# Side-chain changes in a minibinder against a Streptomyces DUF5753 protein

The target is a DUF5753 domain-containing protein from Streptomyces.

Target sequence: MAAAESRRAEQLQVLKEFVAKAQEAERVAYSRPDPWGDDENGWMTGAGPVMTTLWTASGNVMLLCDEALHEPVRLYGYALNQAVWRDIGDTEVNEHLETHKTAFMTAARKSLASG

Starting binder sequence: SLAEYLKKNGKTYRGLDYVISSLDMALLELEIDFRDDPEIMKKTKELVEELEKAKKEKNKKETAKRLMKIIEKAKELAKKVKNKKLYAPFFGIN

All structures and effects on binding here are computed rather than measured, and each outcome reflects how a predictive model judges the interface.

1. The first round changes binder tyrosine 13 to lysine, and predicted affinity rises over the starting design. Tyr13, in helix 2, has no stable contact with the target, while lysine just reaches target Asn94. Nearby, binder Arg14 settles against target Tyr30, and binder Asp17 loses its hydrogen bond to Asn94. These small shifts do not clearly explain the gain. The variant becomes the reference, the design that changes are made to and compared with until another outranks it.

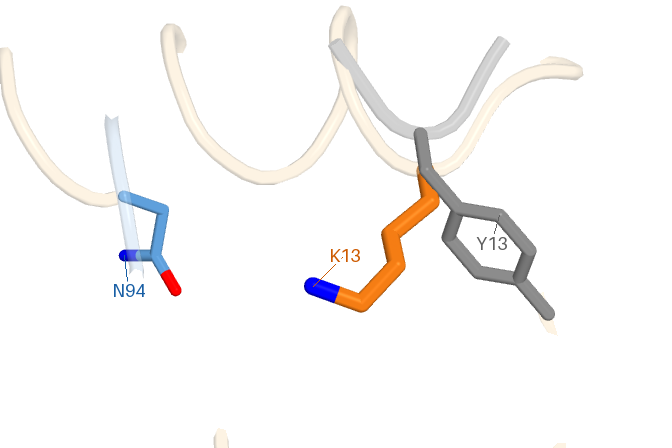
Tyrosine 13 to lysine beside target Asn94, with the old side chain in gray, the new one in orange and the target residue in blue. Each close-up shows one of several predicted models, with close polar atoms joined by dashes; some don't hold up in repeat predictions, and the text doesn't count them.

2. Aspartate 24 to glutamate, isoleucine 32 to lysine and lysine 61 to glutamate together rank far lower. The variant cannot be placed reliably on the target. In the reference, binder Ile32 lies against target Leu15, Lys16 and Leu112, binder Asp24 meets target Lys101, and binder Lys61 has no lasting contact. Putting a charge among the leucines is a plausible cause, though the changes are not tested separately. The reference stays.

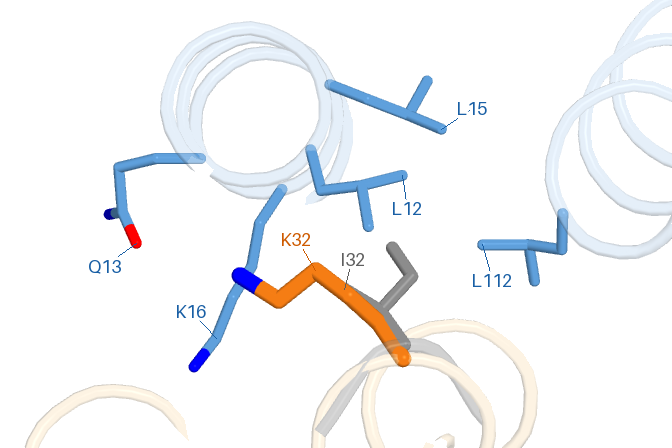
Isoleucine 32 to lysine, overlaid on the reference pose, with target Leu12, Leu15, Lys16 and Leu112.

3. This round changes aspartate 17 to arginine, methionine 25 to tyrosine and glutamate 31 to tryptophan, all in helix 2. Predicted binding is greatly reduced, and no dependable complex emerges. Binder Asp17 ordinarily touches target Tyr30 and Asn94, binder Met25 fits among target Val19, Gln23, Tyr76 and Lys101, and binder Glu31 pairs with target Arg109. Every replacement is larger, so crowding may keep the helix from seating. None is kept.

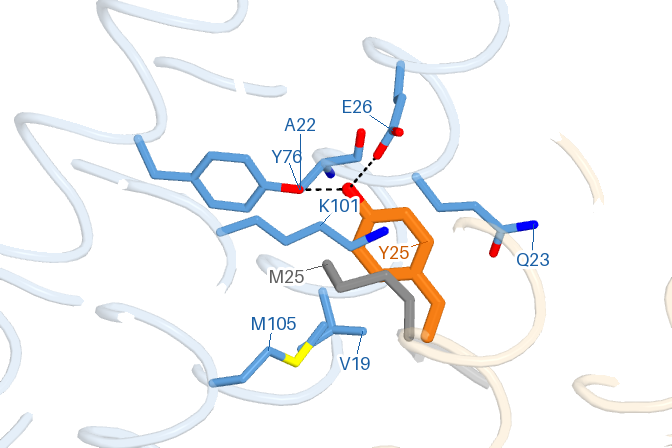
Methionine 25 to tyrosine among target Val19, Gln23, Tyr76 and Lys101.

4. Changing aspartate 36 to lysine leaves predicted binding essentially unchanged. Neither side chain engages the target steadily from this binder loop, which probably explains why reversing the charge matters so little. The reference keeps aspartate.

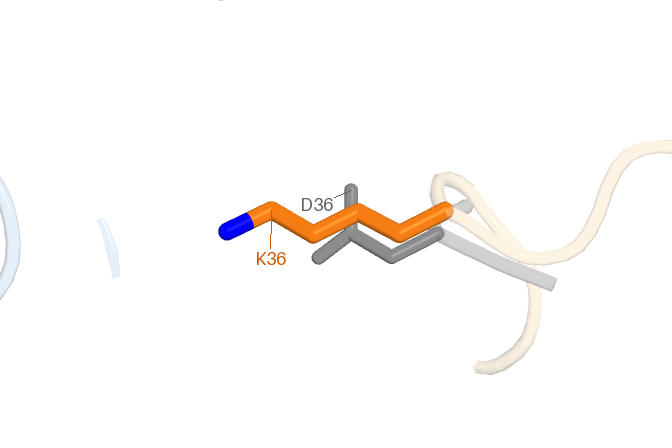
Aspartate 36 to lysine, with no target residue near enough to show.

5. With arginine 14 to lysine, aspartate 33 to histidine and leucine 86 to phenylalanine, predicted affinity falls. The salt bridges from binder Arg14 to target Glu92 and from binder Asp33 to target Lys16 give way to glancing contacts. In helix 5, Phe86 loses the leucine's contact with Lys16, and binder Glu29 also leaves target Val19. The cost may be shared among these losses, and the set is dropped.

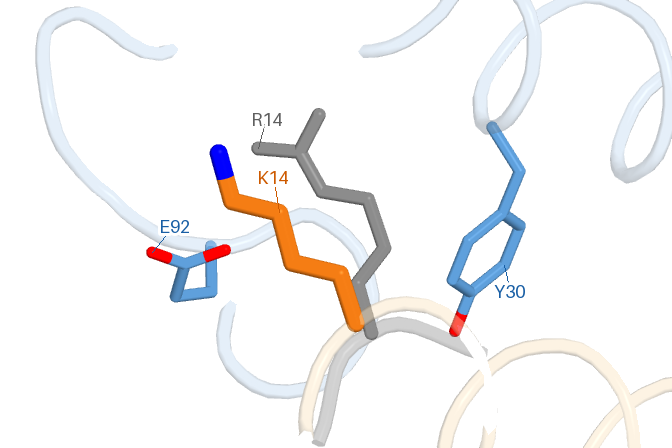
Arginine 14 to lysine near target Tyr30 and Glu92.

6. Leucine 28 to lysine is predicted to be severely damaging, leaving no trustworthy binding arrangement. Binder Leu28 projects from helix 2 onto target Val19, Phe104, Met105 and Ala108. These nonpolar side chains can offer little to a charged amino group stripped of its water, so the likely lesson is that this patch needs a hydrophobic partner. Leucine is retained.

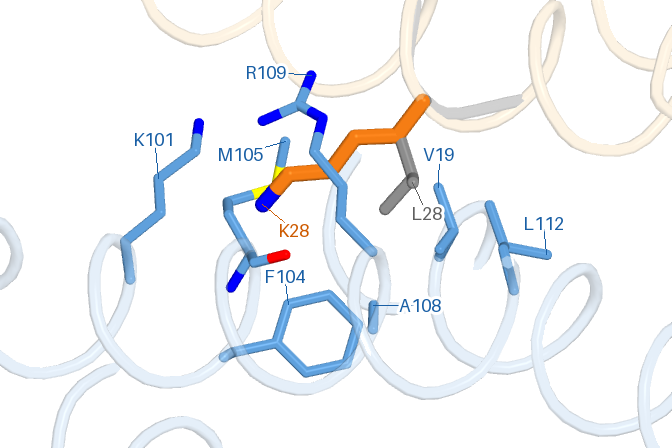
Leucine 28 to lysine, overlaid on the reference pose, with target Val19, Phe104, Met105 and Ala108.

7. Changing tyrosine 18 to arginine makes predicted affinity fall sharply. Both side chains lie against target Arg27 and Tyr30, although binder Arg14 loses its contact with Tyr30 in the variant. The contacts alone hardly account for so large a drop. A flat aromatic ring may fit this surface better, and arginine also brings a like charge toward Arg27. Tyrosine stays.

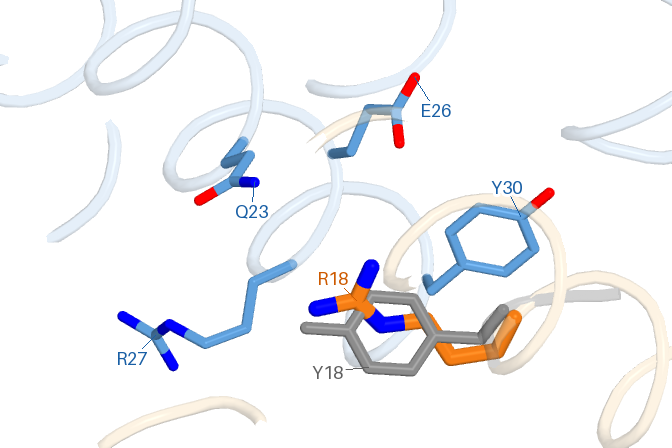
Tyrosine 18 to arginine beside target Gln23, Glu26, Arg27 and Tyr30.

8. Serine 21 to tyrosine is computed to be strongly unfavorable. The small binder serine hydrogen-bonds to target Glu26 and Lys101. Tyrosine instead bonds to target Tyr76 and the backbone of Ala22 and Gln23, while pressing against Glu26 and Lys101. Binder Asp24 and Met25 both lose contact with Lys101. Despite its new contacts, the ring appears to disrupt a closely fitted polar site, and it is rejected.

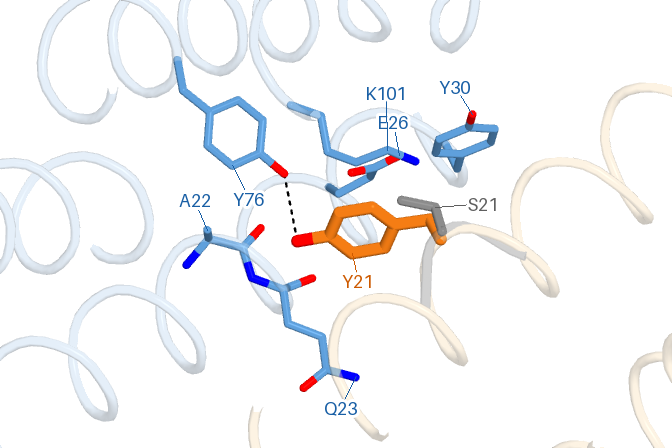
Serine 21 to tyrosine among target Ala22, Gln23, Glu26, Tyr76 and Lys101.

9. The combination of lysine 13 to histidine, glutamate 29 to tyrosine and arginine 35 to tyrosine ranks lower. Binder His13 loses the light touch on target Asn94. Binder Tyr29 extends its contact from target Val19 to Lys16 and Ala20, bonding to the alanine's backbone, and binder Tyr35 rests on target Leu12 as arginine does. Nothing here clearly explains the decline, and the reference stands.

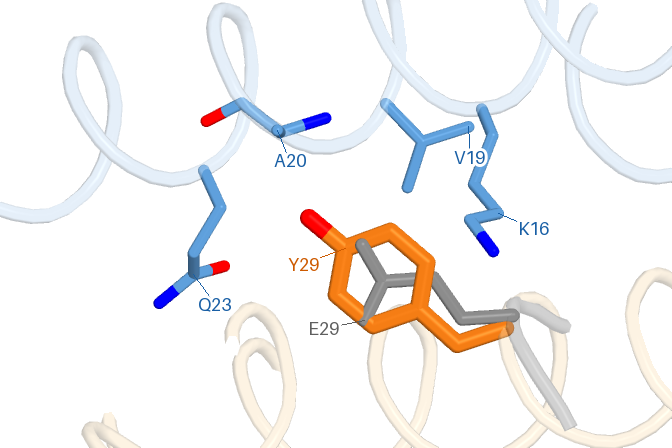
Glutamate 29 to tyrosine beside target Lys16, Val19 and Ala20.

10. Next come glutamate 29 to aspartate, isoleucine 32 to glutamine and leucine 86 to glutamate, and predicted binding is reduced. Binder Asp29 touches target Lys16 instead of Val19, and binder Glu86 forms a salt bridge with that lysine. Binder Gln32 bonds to the backbone of target Leu12 but gives up Leu15. The added polar interactions may not repay the lost nonpolar contact. All three are discarded.

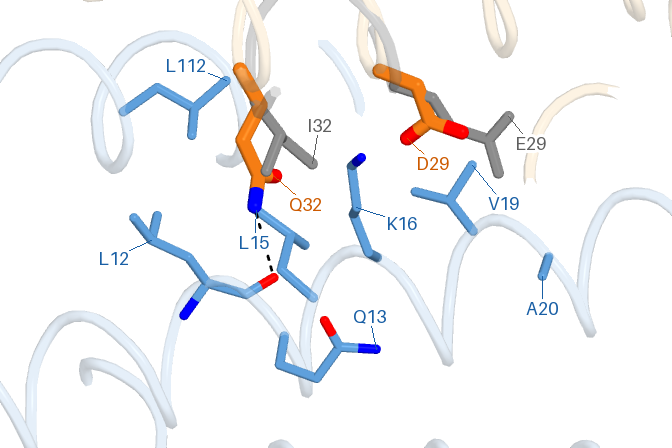
Isoleucine 32 to glutamine and glutamate 29 to aspartate, with target Leu12, Leu15, Lys16, Val19 and Leu112.

11. On changing methionine 25 to asparagine, predicted binding is improved. Methionine lies in a largely polar part of the target without hydrogen-bonding to it. Asparagine keeps the contact with target Val19 and bonds to target Gln23, Glu26 and Lys101. Its amide can both donate and accept hydrogen bonds, which seems to outweigh losing touch with target Tyr76 and the parting of binder Asp24 from Lys101. This variant becomes the reference.

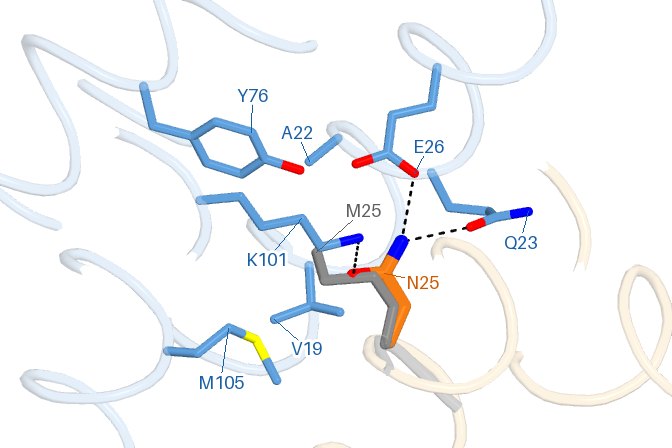
Methionine 25 to asparagine among target Val19, Gln23, Glu26 and Lys101.

12. Serine 21 to asparagine, serine 22 to threonine and glutamate 29 to arginine are predicted to be tolerated, with no clear gain. Binder Asn21 still bonds to target Lys101, exchanging target Glu26 for Tyr30 and Asn94. Binder Thr22 preserves serine's bond to target Gln23, and binder Arg29 touches target Lys16 as well as Val19. Compact polar side chains apparently can stand in for the serines, but the reference is unaltered.

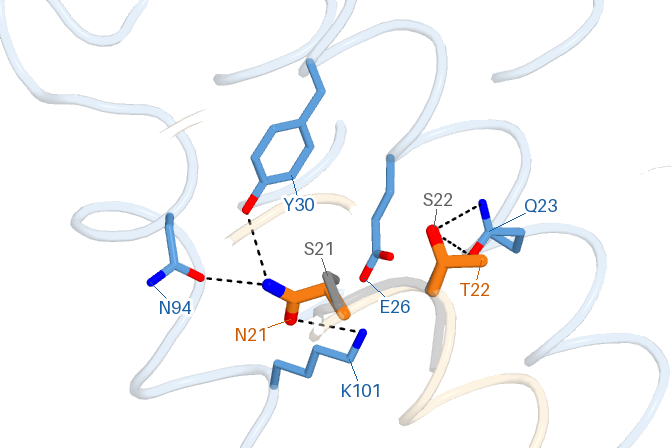
Serine 21 to asparagine and serine 22 to threonine, with target Gln23, Glu26, Tyr30, Asn94 and Lys101.

13. Phenylalanine 90 to glutamine ranks about level with the reference. The helix 5 ring rests on target Gln23, which the new side chain only grazes, and binder Arg14 loses its salt bridge to target Glu92. Neither interaction therefore seems essential. The change is not adopted.

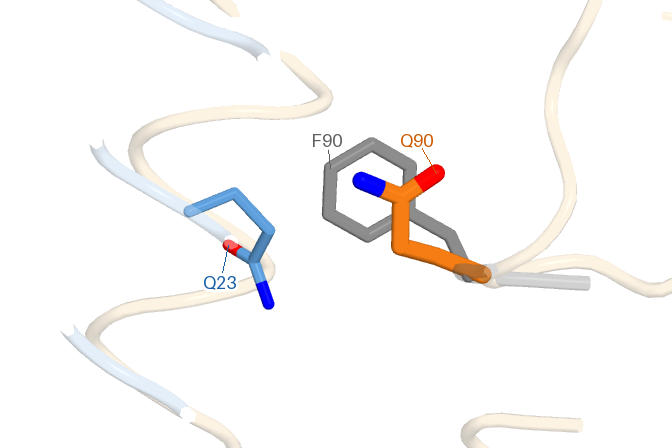
Phenylalanine 90 to glutamine next to target Gln23.

14. Changing tyrosine 18 to alanine greatly reduces predicted binding. Alanine still touches target Tyr30 but cannot cover Arg27 or hydrogen-bond to Gln23. Contacts also shift elsewhere, with binder Arg14 trading target Glu92 for the backbone of Tyr30 and binder Arg35 leaving target Leu112. Since both a long charged residue and a small neutral one fare poorly here, the tyrosine's ring, perhaps with its hydroxyl, appears to matter. It remains in the reference.

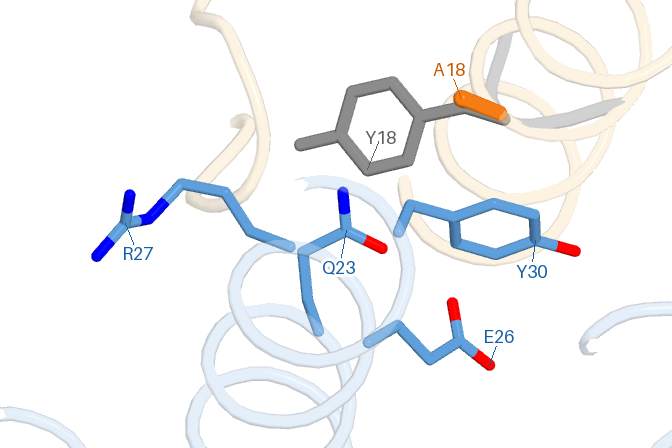
Tyrosine 18 to alanine beside target Gln23, Arg27 and Tyr30.

15. Aspartate 17 to asparagine has little effect on predicted affinity. The binder aspartate touches target Tyr30 and Asn94, whereas the similarly sized amide leaves Tyr30 and hydrogen-bonds to Asn94. A negative charge thus seems unnecessary here, though the reference keeps it.

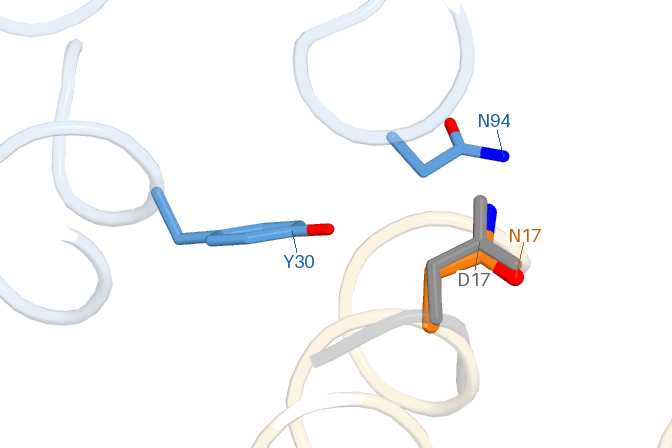
Aspartate 17 to asparagine near target Tyr30 and Asn94.

16. This round combines arginine 14 to phenylalanine, serine 22 to histidine and leucine 28 to tyrosine, and predicted binding is about the same. Binder Phe14 forfeits salt bridges to target Asp34 and Glu92 but lies against Tyr30 and Asn94, while binder His22 touches target Gln23 without serine's hydrogen bond. Binder Tyr28 leaves target Phe104 yet covers Val19, Met105, Ala108 and Leu112, suggesting that this patch accepts a larger, mostly nonpolar group. Gains and losses may cancel, and the reference holds.

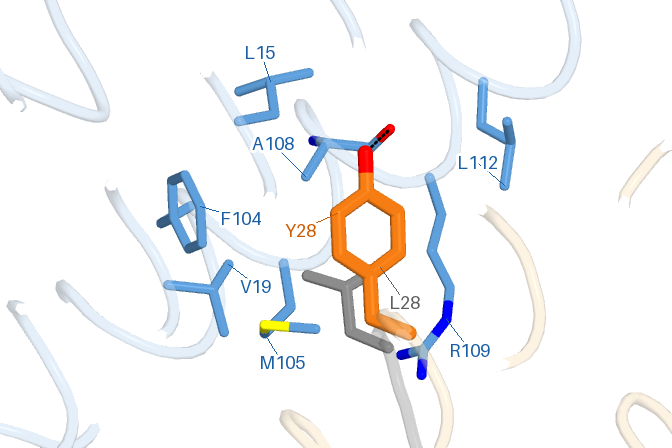
Leucine 28 to tyrosine among target Val19, Phe104, Met105, Ala108 and Leu112.

17. Lysine 8 to glutamate, glutamate 29 to leucine and alanine 54 to valine are together predicted to be advantageous. Binder positions 8 and 54, in helices 1 and 3, have no persistent target contact before or after. Binder Leu29 keeps target Val19 and adds Lys16, plausibly suiting the valine and the lysine's hydrocarbon stem better than glutamate does. Its contribution is not isolated, however, and all three changes enter the reference.

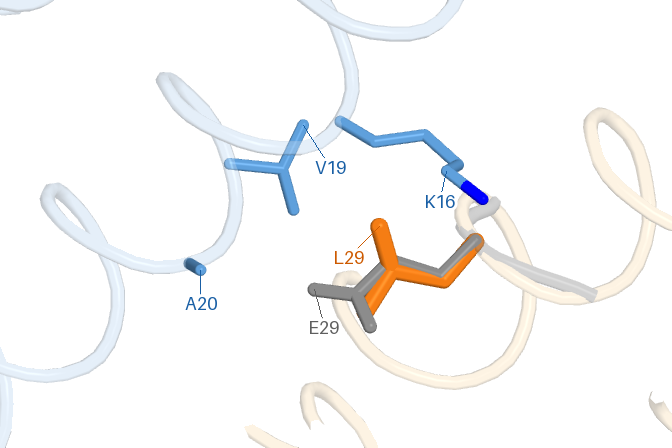
Glutamate 29 to leucine beside target Lys16, Val19 and Ala20.

18. Glutamate 31 to arginine is computed to be roughly neutral. The salt bridge to target Arg109 disappears, and the new side chain only brushes target Leu112. Binder Leu28 also slips off target Phe104, but binder Asp24 now pairs with Arg109, which may compensate. The reference keeps glutamate.

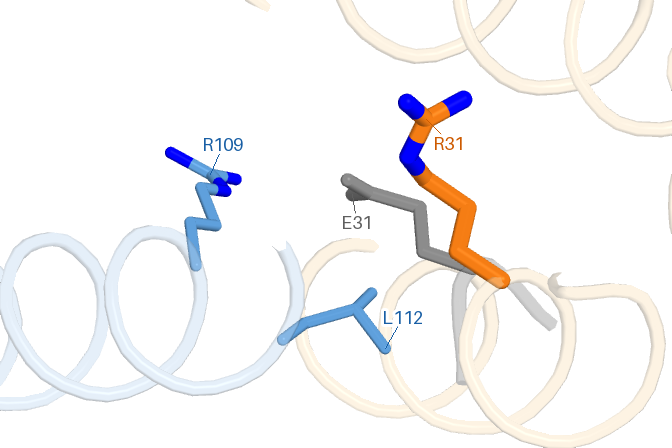
Glutamate 31 to arginine near target Arg109 and Leu112.

The best design overall is the reference from round 17, which ranks far higher than the start and has a confidently predicted interface. It carries lysine 8 to glutamate, tyrosine 13 to lysine, methionine 25 to asparagine, glutamate 29 to leucine and alanine 54 to valine.

Final binder sequence: SLAEYLKENGKTKRGLDYVISSLDNALLLLEIDFRDDPEIMKKTKELVEELEKVKKEKNKKETAKRLMKIIEKAKELAKKVKNKKLYAPFFGIN

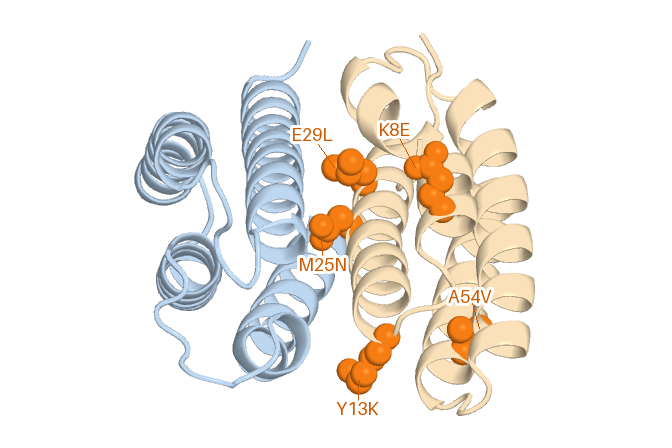
The final complex, with the target in pale blue, the binder in pale orange and the side chains that differ from the start as orange spheres.

The predictions favor a binder whose helix 2 matches a polar region of the target and then a hydrophobic one. In the polar region, they favor tyrosine at binder position 18, against target Arg27 and Tyr30, and compact hydrogen-bonding residues at 21 and 25, such as serine and asparagine, facing target Gln23, Glu26 and Lys101. At the edge, lysine is preferred to tyrosine at binder position 13.

Farther along, they favor leucine at binder position 28, against target Phe104, Met105 and Ala108. Combined changes also point to leucine at 29 and isoleucine at 32 for the surface formed by target Leu15, Lys16, Val19 and Leu112, and more tentatively to aspartate at 33 for pairing with Lys16. Binder positions 17, 31, 36 and 90 each accept a substitution with little predicted effect.

The changes to avoid, by these predictions, are removing the ring at binder position 18, forcing a bulky ring into 21, and placing a charge at 28 or, probably, 32. Additional contacts alone do not raise predicted affinity, which seems to depend more on matching each side chain's size and polarity to its site.